# Stepwise mutation of a minibinder against a cupin barrel protein

The starting design was a helical minibinder of 65 residues, modelled against a Cupin 2 conserved barrel domain-containing protein from Roseobacteraceae. The target sequence may represent a single domain of that protein.

Target sequence: MALNLIELLTAPDGQPFLDSSDVEFRSSNNDLMGKMARMSEPTSCRHMVFIELPAGFQSTTRVPDCDQIAVVLSGRLRIVATEGAVRSVQAGEVFRLPRAETSSHTLEVVGQETVTIMVVQA

Starting binder sequence: SFNFSKMALLVRREVRDHAKNNKHLSGSELYSRVARILVRAVRKGKITDEEARVIMAEYNEAQRQ

Co-folded model of the target and the binder:
């Protein structure tokens, strides 16, 4: 089963759009349990943080100033870029916010559960 | 006037064919697919940012009809 990565990208005309792609896994010689592991290409990062967002949370409009990849650990989050570029992200799903010049988004908690996310920043 | 590379001409055709073959999609879905084609082509070095911008502008203009 492929791991799907949701990305907020910038189209050539400057508008944000949401896309998704599968993470590519390749065989690895790193055998820790007598099995051949499958690994994606390593990604360098500088910071990692866990964030809790309460029910009713809505962020201000943000333009990502660095590449970020985030995992929703619990709850349901909505990414809002433009009318028509909206995506719900649930527990176990991963999204990426590449560094942008002008593309903006907001984040909203959906429902009554606290959302917990892990954010890795490059 | 604007000189497309050979690869950019192929990408432009791909965009036009994709839009023609997927008229059943909503405007936002089609937009996202076209934007993906162009962004990925730039990332792979197949076309320049400027070529992608021109192709996107052509697509956007065509959709206004």

The binder faced the target with its second and third helices. On helix 2, A35 and V39 lay against target F17, a strand residue, and A35 also met target A11. R36 and R40 formed salt bridges with target D19, while R43 sat near the like charge of target R96. Y31 rested on target A11 and D13, hydrogen bonding to the latter. The loop bearing target P12 and D13 also received L38 and, from helix 3, A52, M56 and N60.

All structures were computed, as was every judgement of whether a mutation strengthened, weakened or preserved binding; nothing was measured. Each step was made on the best design so far, called the baseline. Residues belong to the binder unless marked as the target's.

## Step 1: Y31->H

The predicted binding outcome for Y31->H, relative to the starting design, was a gain. Histidine kept the hydrogen bond to target D13 and leaned on target Q15 instead of A11. Elsewhere, R36 gained a hydrogen bond to the backbone of target L18, R43 reached target L9, and R53 reached target P12. The smaller ring may have let the helices settle more closely. H31 was carried forward.

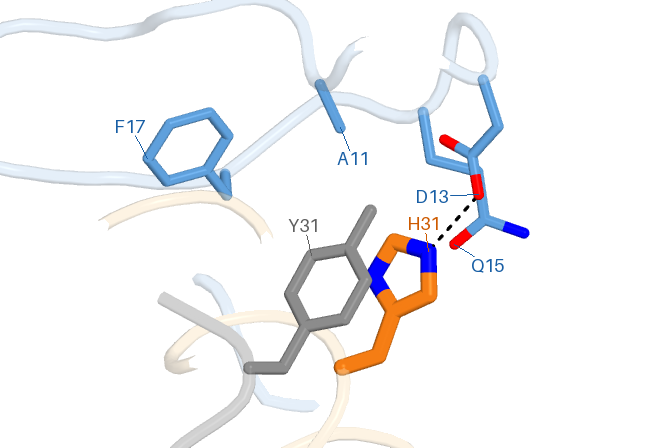
Y31->H beside target A11, D13, Q15 and F17, with the old side chain in gray, the new one in orange and target residues in blue. Only one of the repeated predictions is pictured each time, with dashes for its possible hydrogen bonds; some don't hold up in repeat predictions, and the text doesn't count them.

## Step 2: A35->V

The variant carrying A35->V was computed to be strongly destabilizing for binding. Alanine had fitted against target A11 and F17, whereas with valine the binder could not be placed reliably. A branched side chain probably needed more room than this part of helix 2 had, and A35 was retained.

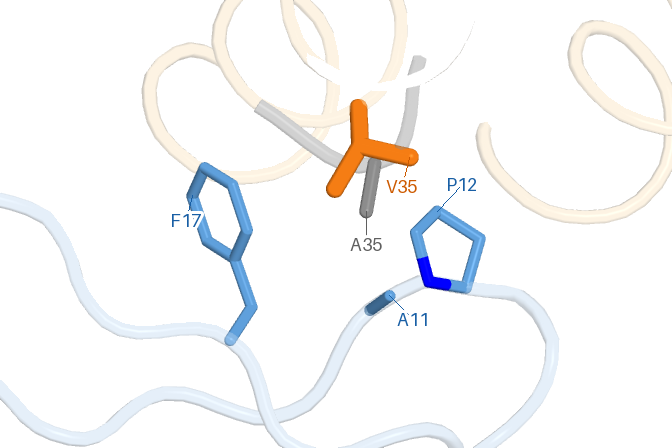
A35->V with target A11, P12 and F17.

## Step 3: D17->E

For D17->E, the predicted effect on binding was essentially null. Neither acid made a lasting contact with the target from this helix 1 position, so an extra methylene presumably mattered little. The baseline was unchanged.

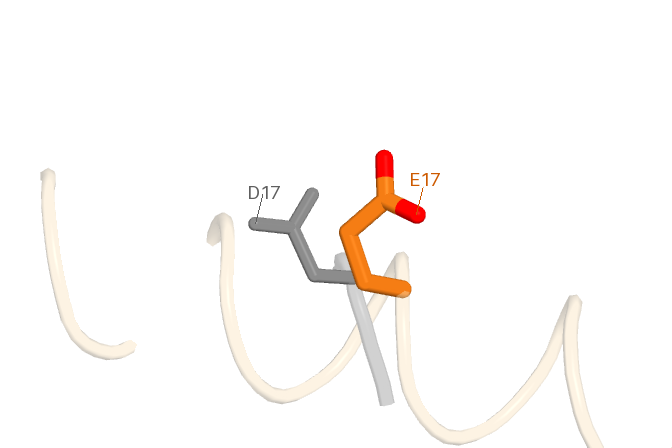
D17->E, with no target residue near enough to be drawn.

## Step 4: A35->L

Against the baseline, the modelled binding outcome for A35->L was a large loss. No dependable bound arrangement emerged once leucine replaced the methyl group facing target A11 and F17. Together with the valine result, this suggested that small size mattered more here than added hydrophobic surface. The mutation was discarded.

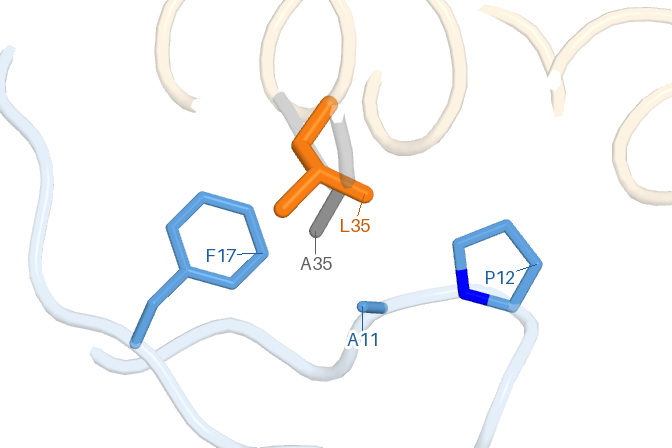
A35->L with target A11, P12 and F17.

## Step 5: R53->M

The mutation R53->M was predicted to be neutral for binding. On helix 3, methionine lay against target P12 as arginine had, implying that the contact needed only an aliphatic chain and no charge. The baseline kept R53.

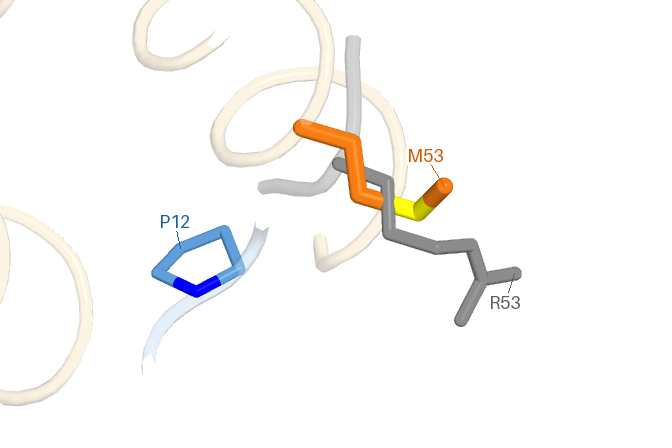
R53->M beside target P12.

## Step 6: R36->Y + R40->K + M56->R

The computed effect of R36->Y + R40->K + M56->R on binding was highly unfavorable. In the baseline, both arginines paired with target D19, R36 also engaged target F17 and the L18 backbone, and R40 bonded to the backbone of target S20. M56 covered target P12 and D13. The variant could not be positioned with confidence and was dropped, leaving each mutation's share of the loss unresolved.

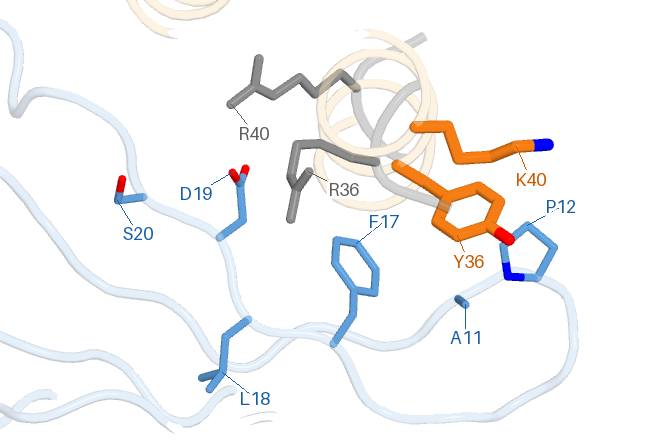
R36->Y + R40->K with target A11, P12, F17, L18, D19 and S20.

## Step 7: R36->M + R43->Q + M56->K

For R36->M + R43->Q + M56->K, the predicted binding outcome was a large loss. The mutations removed the charges through which R36 paired with target D19 and R43 with target E7, and put a charge where M56 had covered target P12 and D13. Any of these could have contributed, but there was no trustworthy complex to inspect. None was kept.

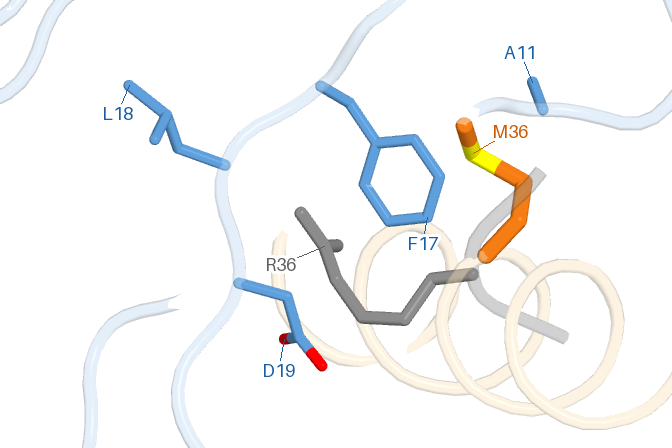
R36->M with target A11, F17, L18 and D19.

## Step 8: R36->Y

On its own, R36->Y was modelled as destabilizing for binding. Tyrosine still lay against target D19, but lacked arginine's salt bridge, its bond to the backbone of target L18 and its contact with target F17. R40 also lost its salt bridge and R43 left target L9, although S32 now met target F17. R36 thus appeared to support its neighbours' interactions as well as its own, and it was retained.

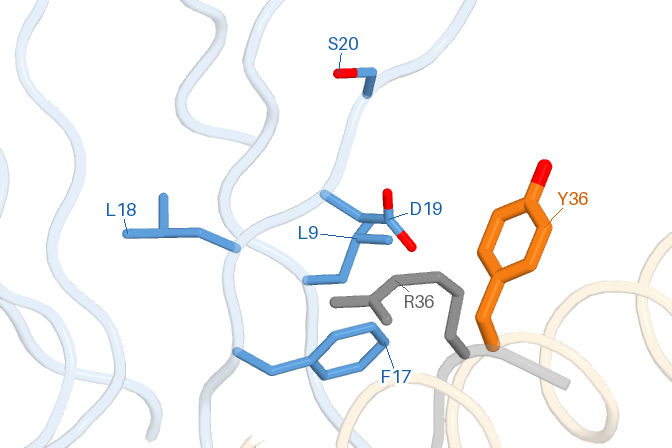
R36->Y with target L9, F17, L18, D19 and S20.

## Step 9: H18->F + L38->I + N60->H

The predicted effect of H18->F + L38->I + N60->H on binding was favorable. Position 18, on helix 1, had no persistent target contact before or after. I38 only grazed target P12, where leucine had packed, and H60 preserved the hydrogen bond to target D13. Packing also loosened between A35 and target A11, and between R53 and target P12. These contacts did not explain the gain, and no single mutation could be credited. All three entered the baseline.

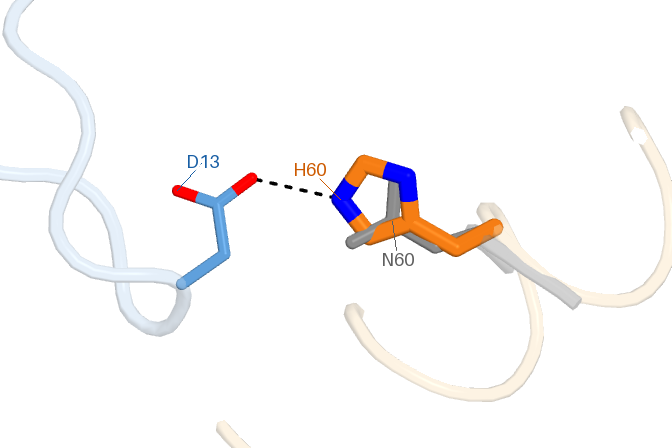
N60->H beside target D13.

## Step 10: R53->M

With the new baseline as the point of comparison, the computed binding outcome for R53->M was a wash. Both side chains merely brushed target P12, consistent with a peripheral position indifferent to this exchange. R53 again stayed.

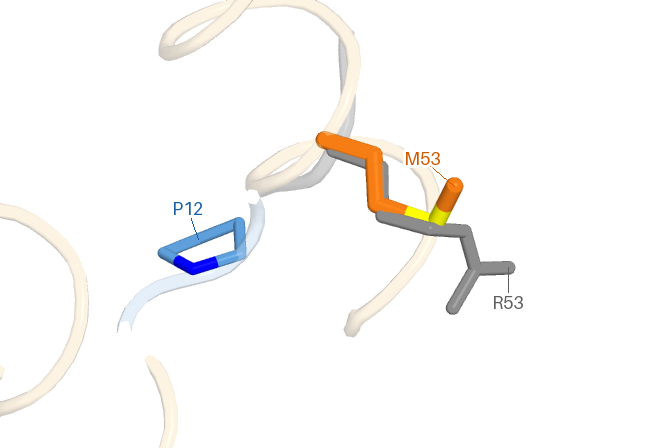
R53->M with target P12.

## Step 11: M56->L

The variant carrying M56->L was predicted to be destabilizing for binding. Leucine still covered target P12 and D13, and S32 gained a hydrogen bond to the backbone of target G84, so the contacts offered no clear cause. Flexible, unbranched methionine may follow the loop's contour better. It was retained.

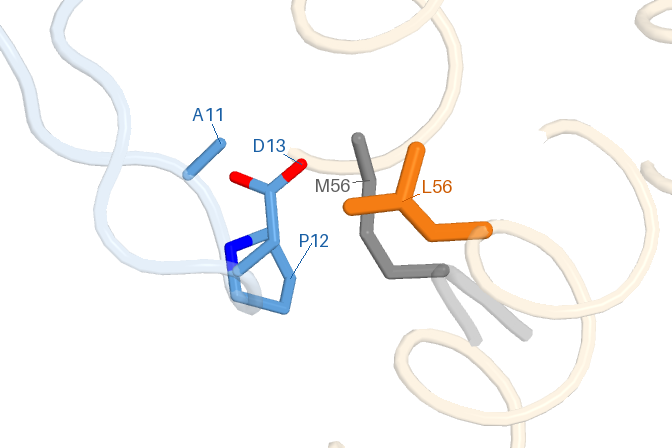
M56->L with target A11, P12 and D13.

## Step 12: H31->R

For H31->R, the modelled effect on binding was close to null. Histidine had hydrogen bonded to target D13 while resting against it and target Q15. Arginine instead formed a salt bridge with target D13 and a hydrogen bond to the backbone of target P16. The new polar interactions perhaps offset the lost packing, and H31 remained.

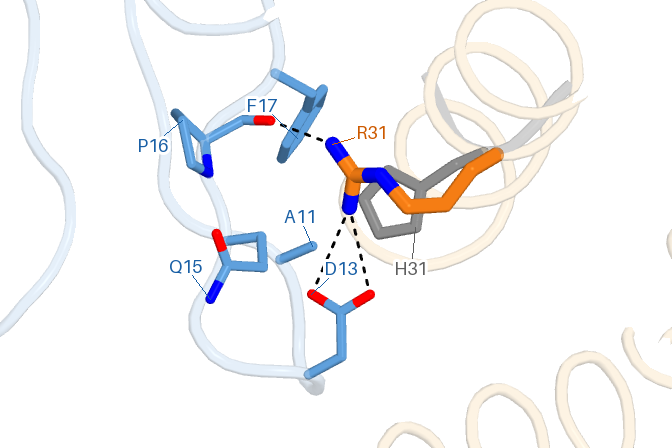
H31->R with target A11, D13, Q15, P16 and F17.

## Step 13: S32->L

The expected binding outcome for S32->L, relative to the baseline, was a large loss. From helix 2, serine had lightly touched target F17, G84 and A85, whereas leucine packed directly against target F17. The added contact did not account for the result, although a bulky side chain may have been awkward in this gap. Leucine was not adopted.

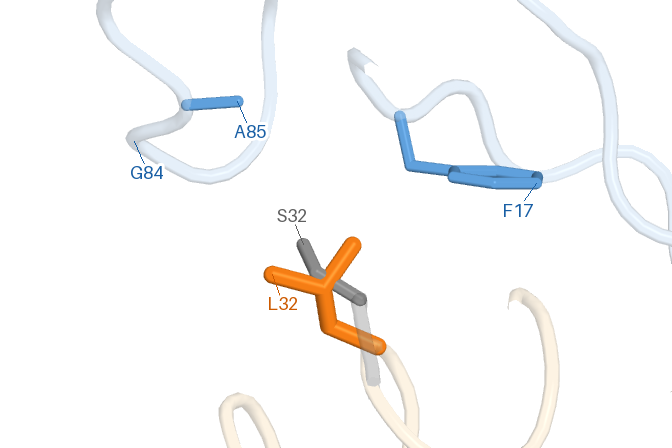
S32->L with target F17, G84 and A85.

## Step 14: R40->K

The mutation R40->K was computed to be strongly destabilizing for binding. Lysine kept the salt bridge to target D19, and A35 regained target A11, but R36 lost both its packing against target F17 and its bond to the backbone of target L18. Charge alone therefore seemed insufficient. Arginine's longer reach and planar guanidinium group may have held helix 2 in a position that suited R36. R40 was kept.

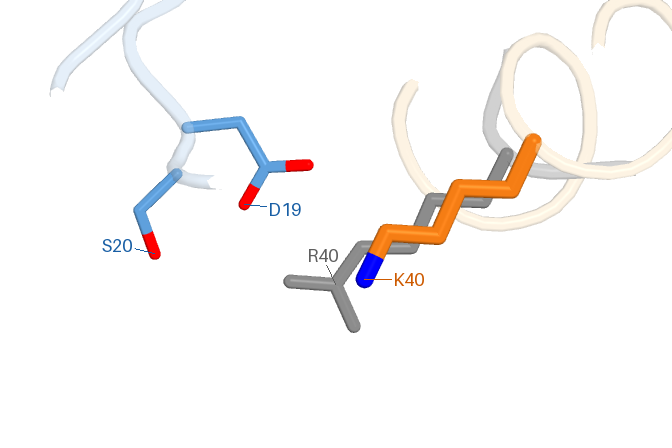
R40->K with target D19 and S20.

## Step 15: S32->T

The predicted effect of S32->T on binding was favorable. Like serine, threonine only skimmed target F17 and G84, with a light touch on target L18 replacing that on target A85. So small a shift did not establish a cause, but one extra methyl group may have filled space too confined for leucine. T32 joined the baseline.

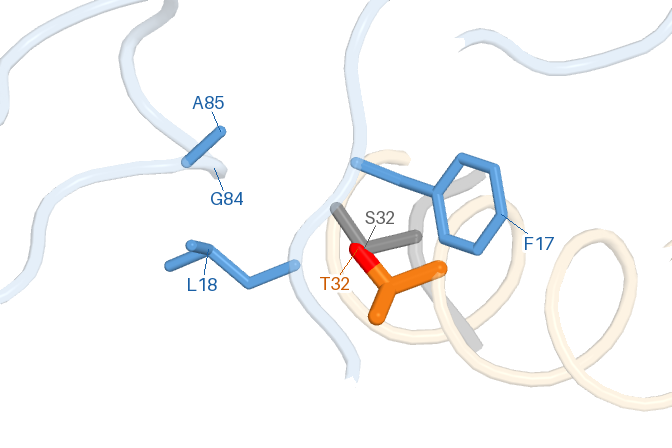
S32->T with target F17, L18, G84 and A85.

## Step 16: S28->K + A35->T + H60->N

For S28->K + A35->T + H60->N, the modelled binding outcome was a large loss. On helix 2, K28 grazed target E83 as well as target G84, which serine had brushed. N60 kept the hydrogen bond to target D13, and T35 met target A11 in addition to F17. V39 reached target P12, while R36 lost its bond to the backbone of target L18. Crowding at position 35 would fit the valine and leucine results, but was not isolated here. The baseline stood.

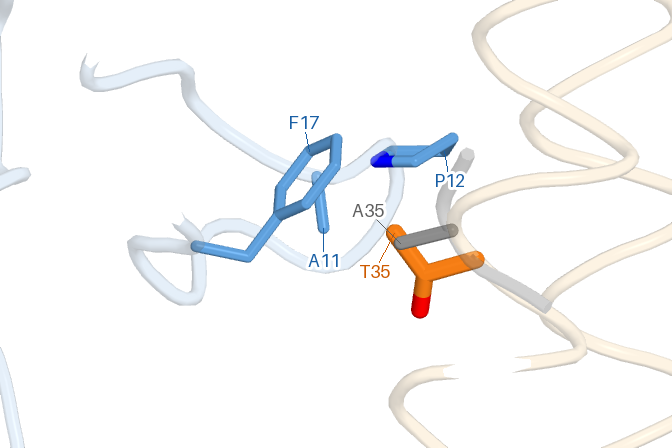
A35->T with target A11, P12 and F17.

## Step 17: A35->L + R40->T + R53->K

The combination A35->L + R40->T + R53->K was predicted to be strongly destabilizing for binding. It gave no reliable placement on the target and was discarded. Leucine facing target F17 had already fared badly alone, and threonine could not reproduce the salt bridge from R40 to target D19. Both seemed likelier causes than the conservative exchange near target P12.

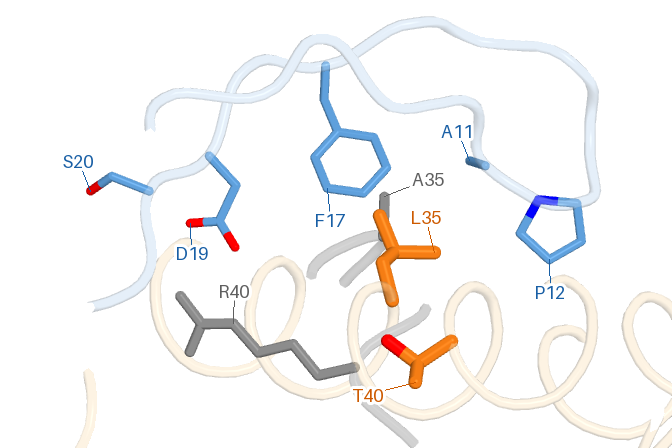
A35->L + R40->T with target A11, P12, F17, D19 and S20.

## Step 18: T32->Q + A35->E + I38->V

The computed effect of T32->Q + A35->E + I38->V on binding was highly unfavorable. Longer polar side chains replaced the small ones near target F17, and the residue grazing target P12 was shortened. Burying glutamate against an aromatic ring would plausibly be costly, but without a credible bound structure the cause remained uncertain. None of the mutations was kept.

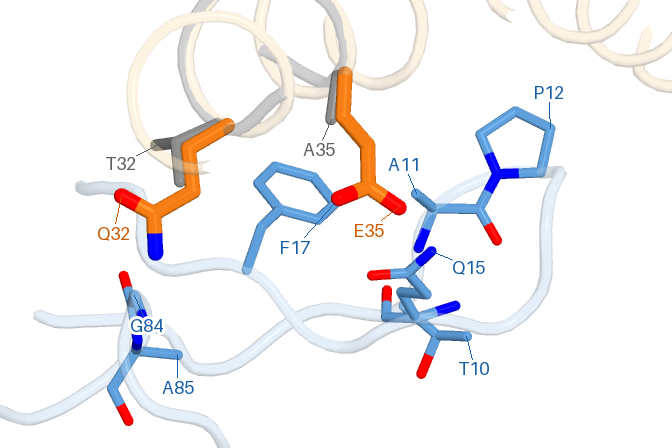
A35->E + T32->Q, laid onto the earlier design's pose, with target residues including A11, P12, F17 and G84.

## Step 19: M7->E

Compared with the baseline, the predicted binding outcome for M7->E was a wash. Neither residue engaged the target consistently from helix 1, so the added charge probably had little bearing on the interface. M7 was retained.

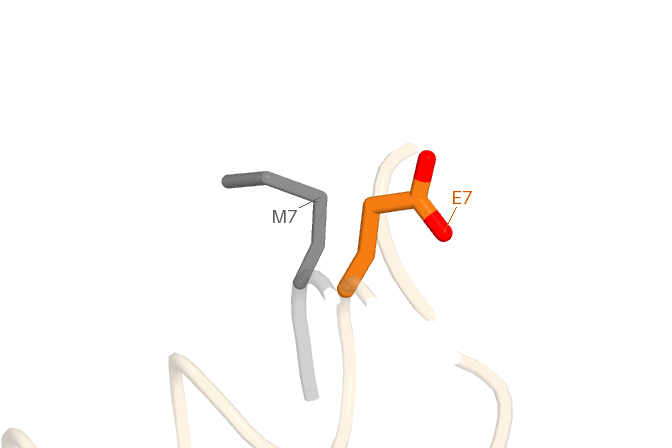
M7->E, with no target residue near enough to be drawn.

## The final design and what the target favored

The best design was the baseline established in step 15, carrying H18->F + Y31->H + S32->T + L38->I + N60->H. It was predicted to bind far better than the starting design, and its interface was modelled with confidence.

Final binder sequence: SFNFSKMALLVRREVRDFAKNNKHLSGSELHTRVARIIVRAVRKGKITDEEARVIMAEYHEAQRQ

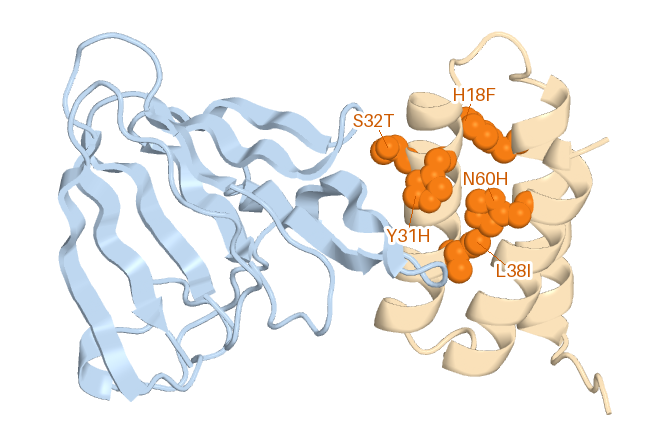
The whole final complex, with the target in pale blue, the binder in pale orange and side chains that differ from the start as orange spheres.

The predictions favored arginine at both 36 and 40, paired with target D19, with R36 also lying on target F17 and bonding to the backbone of target L18. Around target F17, they favored alanine at 35 and a compact threonine at 32. V39 also covered that ring, and R43 paired with target E7 despite the nearby target R96, although neither position was tested alone.

At the target's P12 and D13 loop, the predictions favored methionine at 56 and hydrogen bond donors at 31 and 60. Histidine outperformed tyrosine at 31, with arginine about equal to histidine, whereas the case for H60 rested on combined mutations. Positions 7, 17 and 53 tolerated the substitutions tried.

The changes to avoid, on these predictions, were enlarging A35, placing a residue as bulky as leucine at 32, and replacing R36 or R40. Even the conservative R40->K and M56->L weakened computed binding while keeping their own contacts, suggesting that this surface selects for side-chain shape as well as charge and hydrophobicity.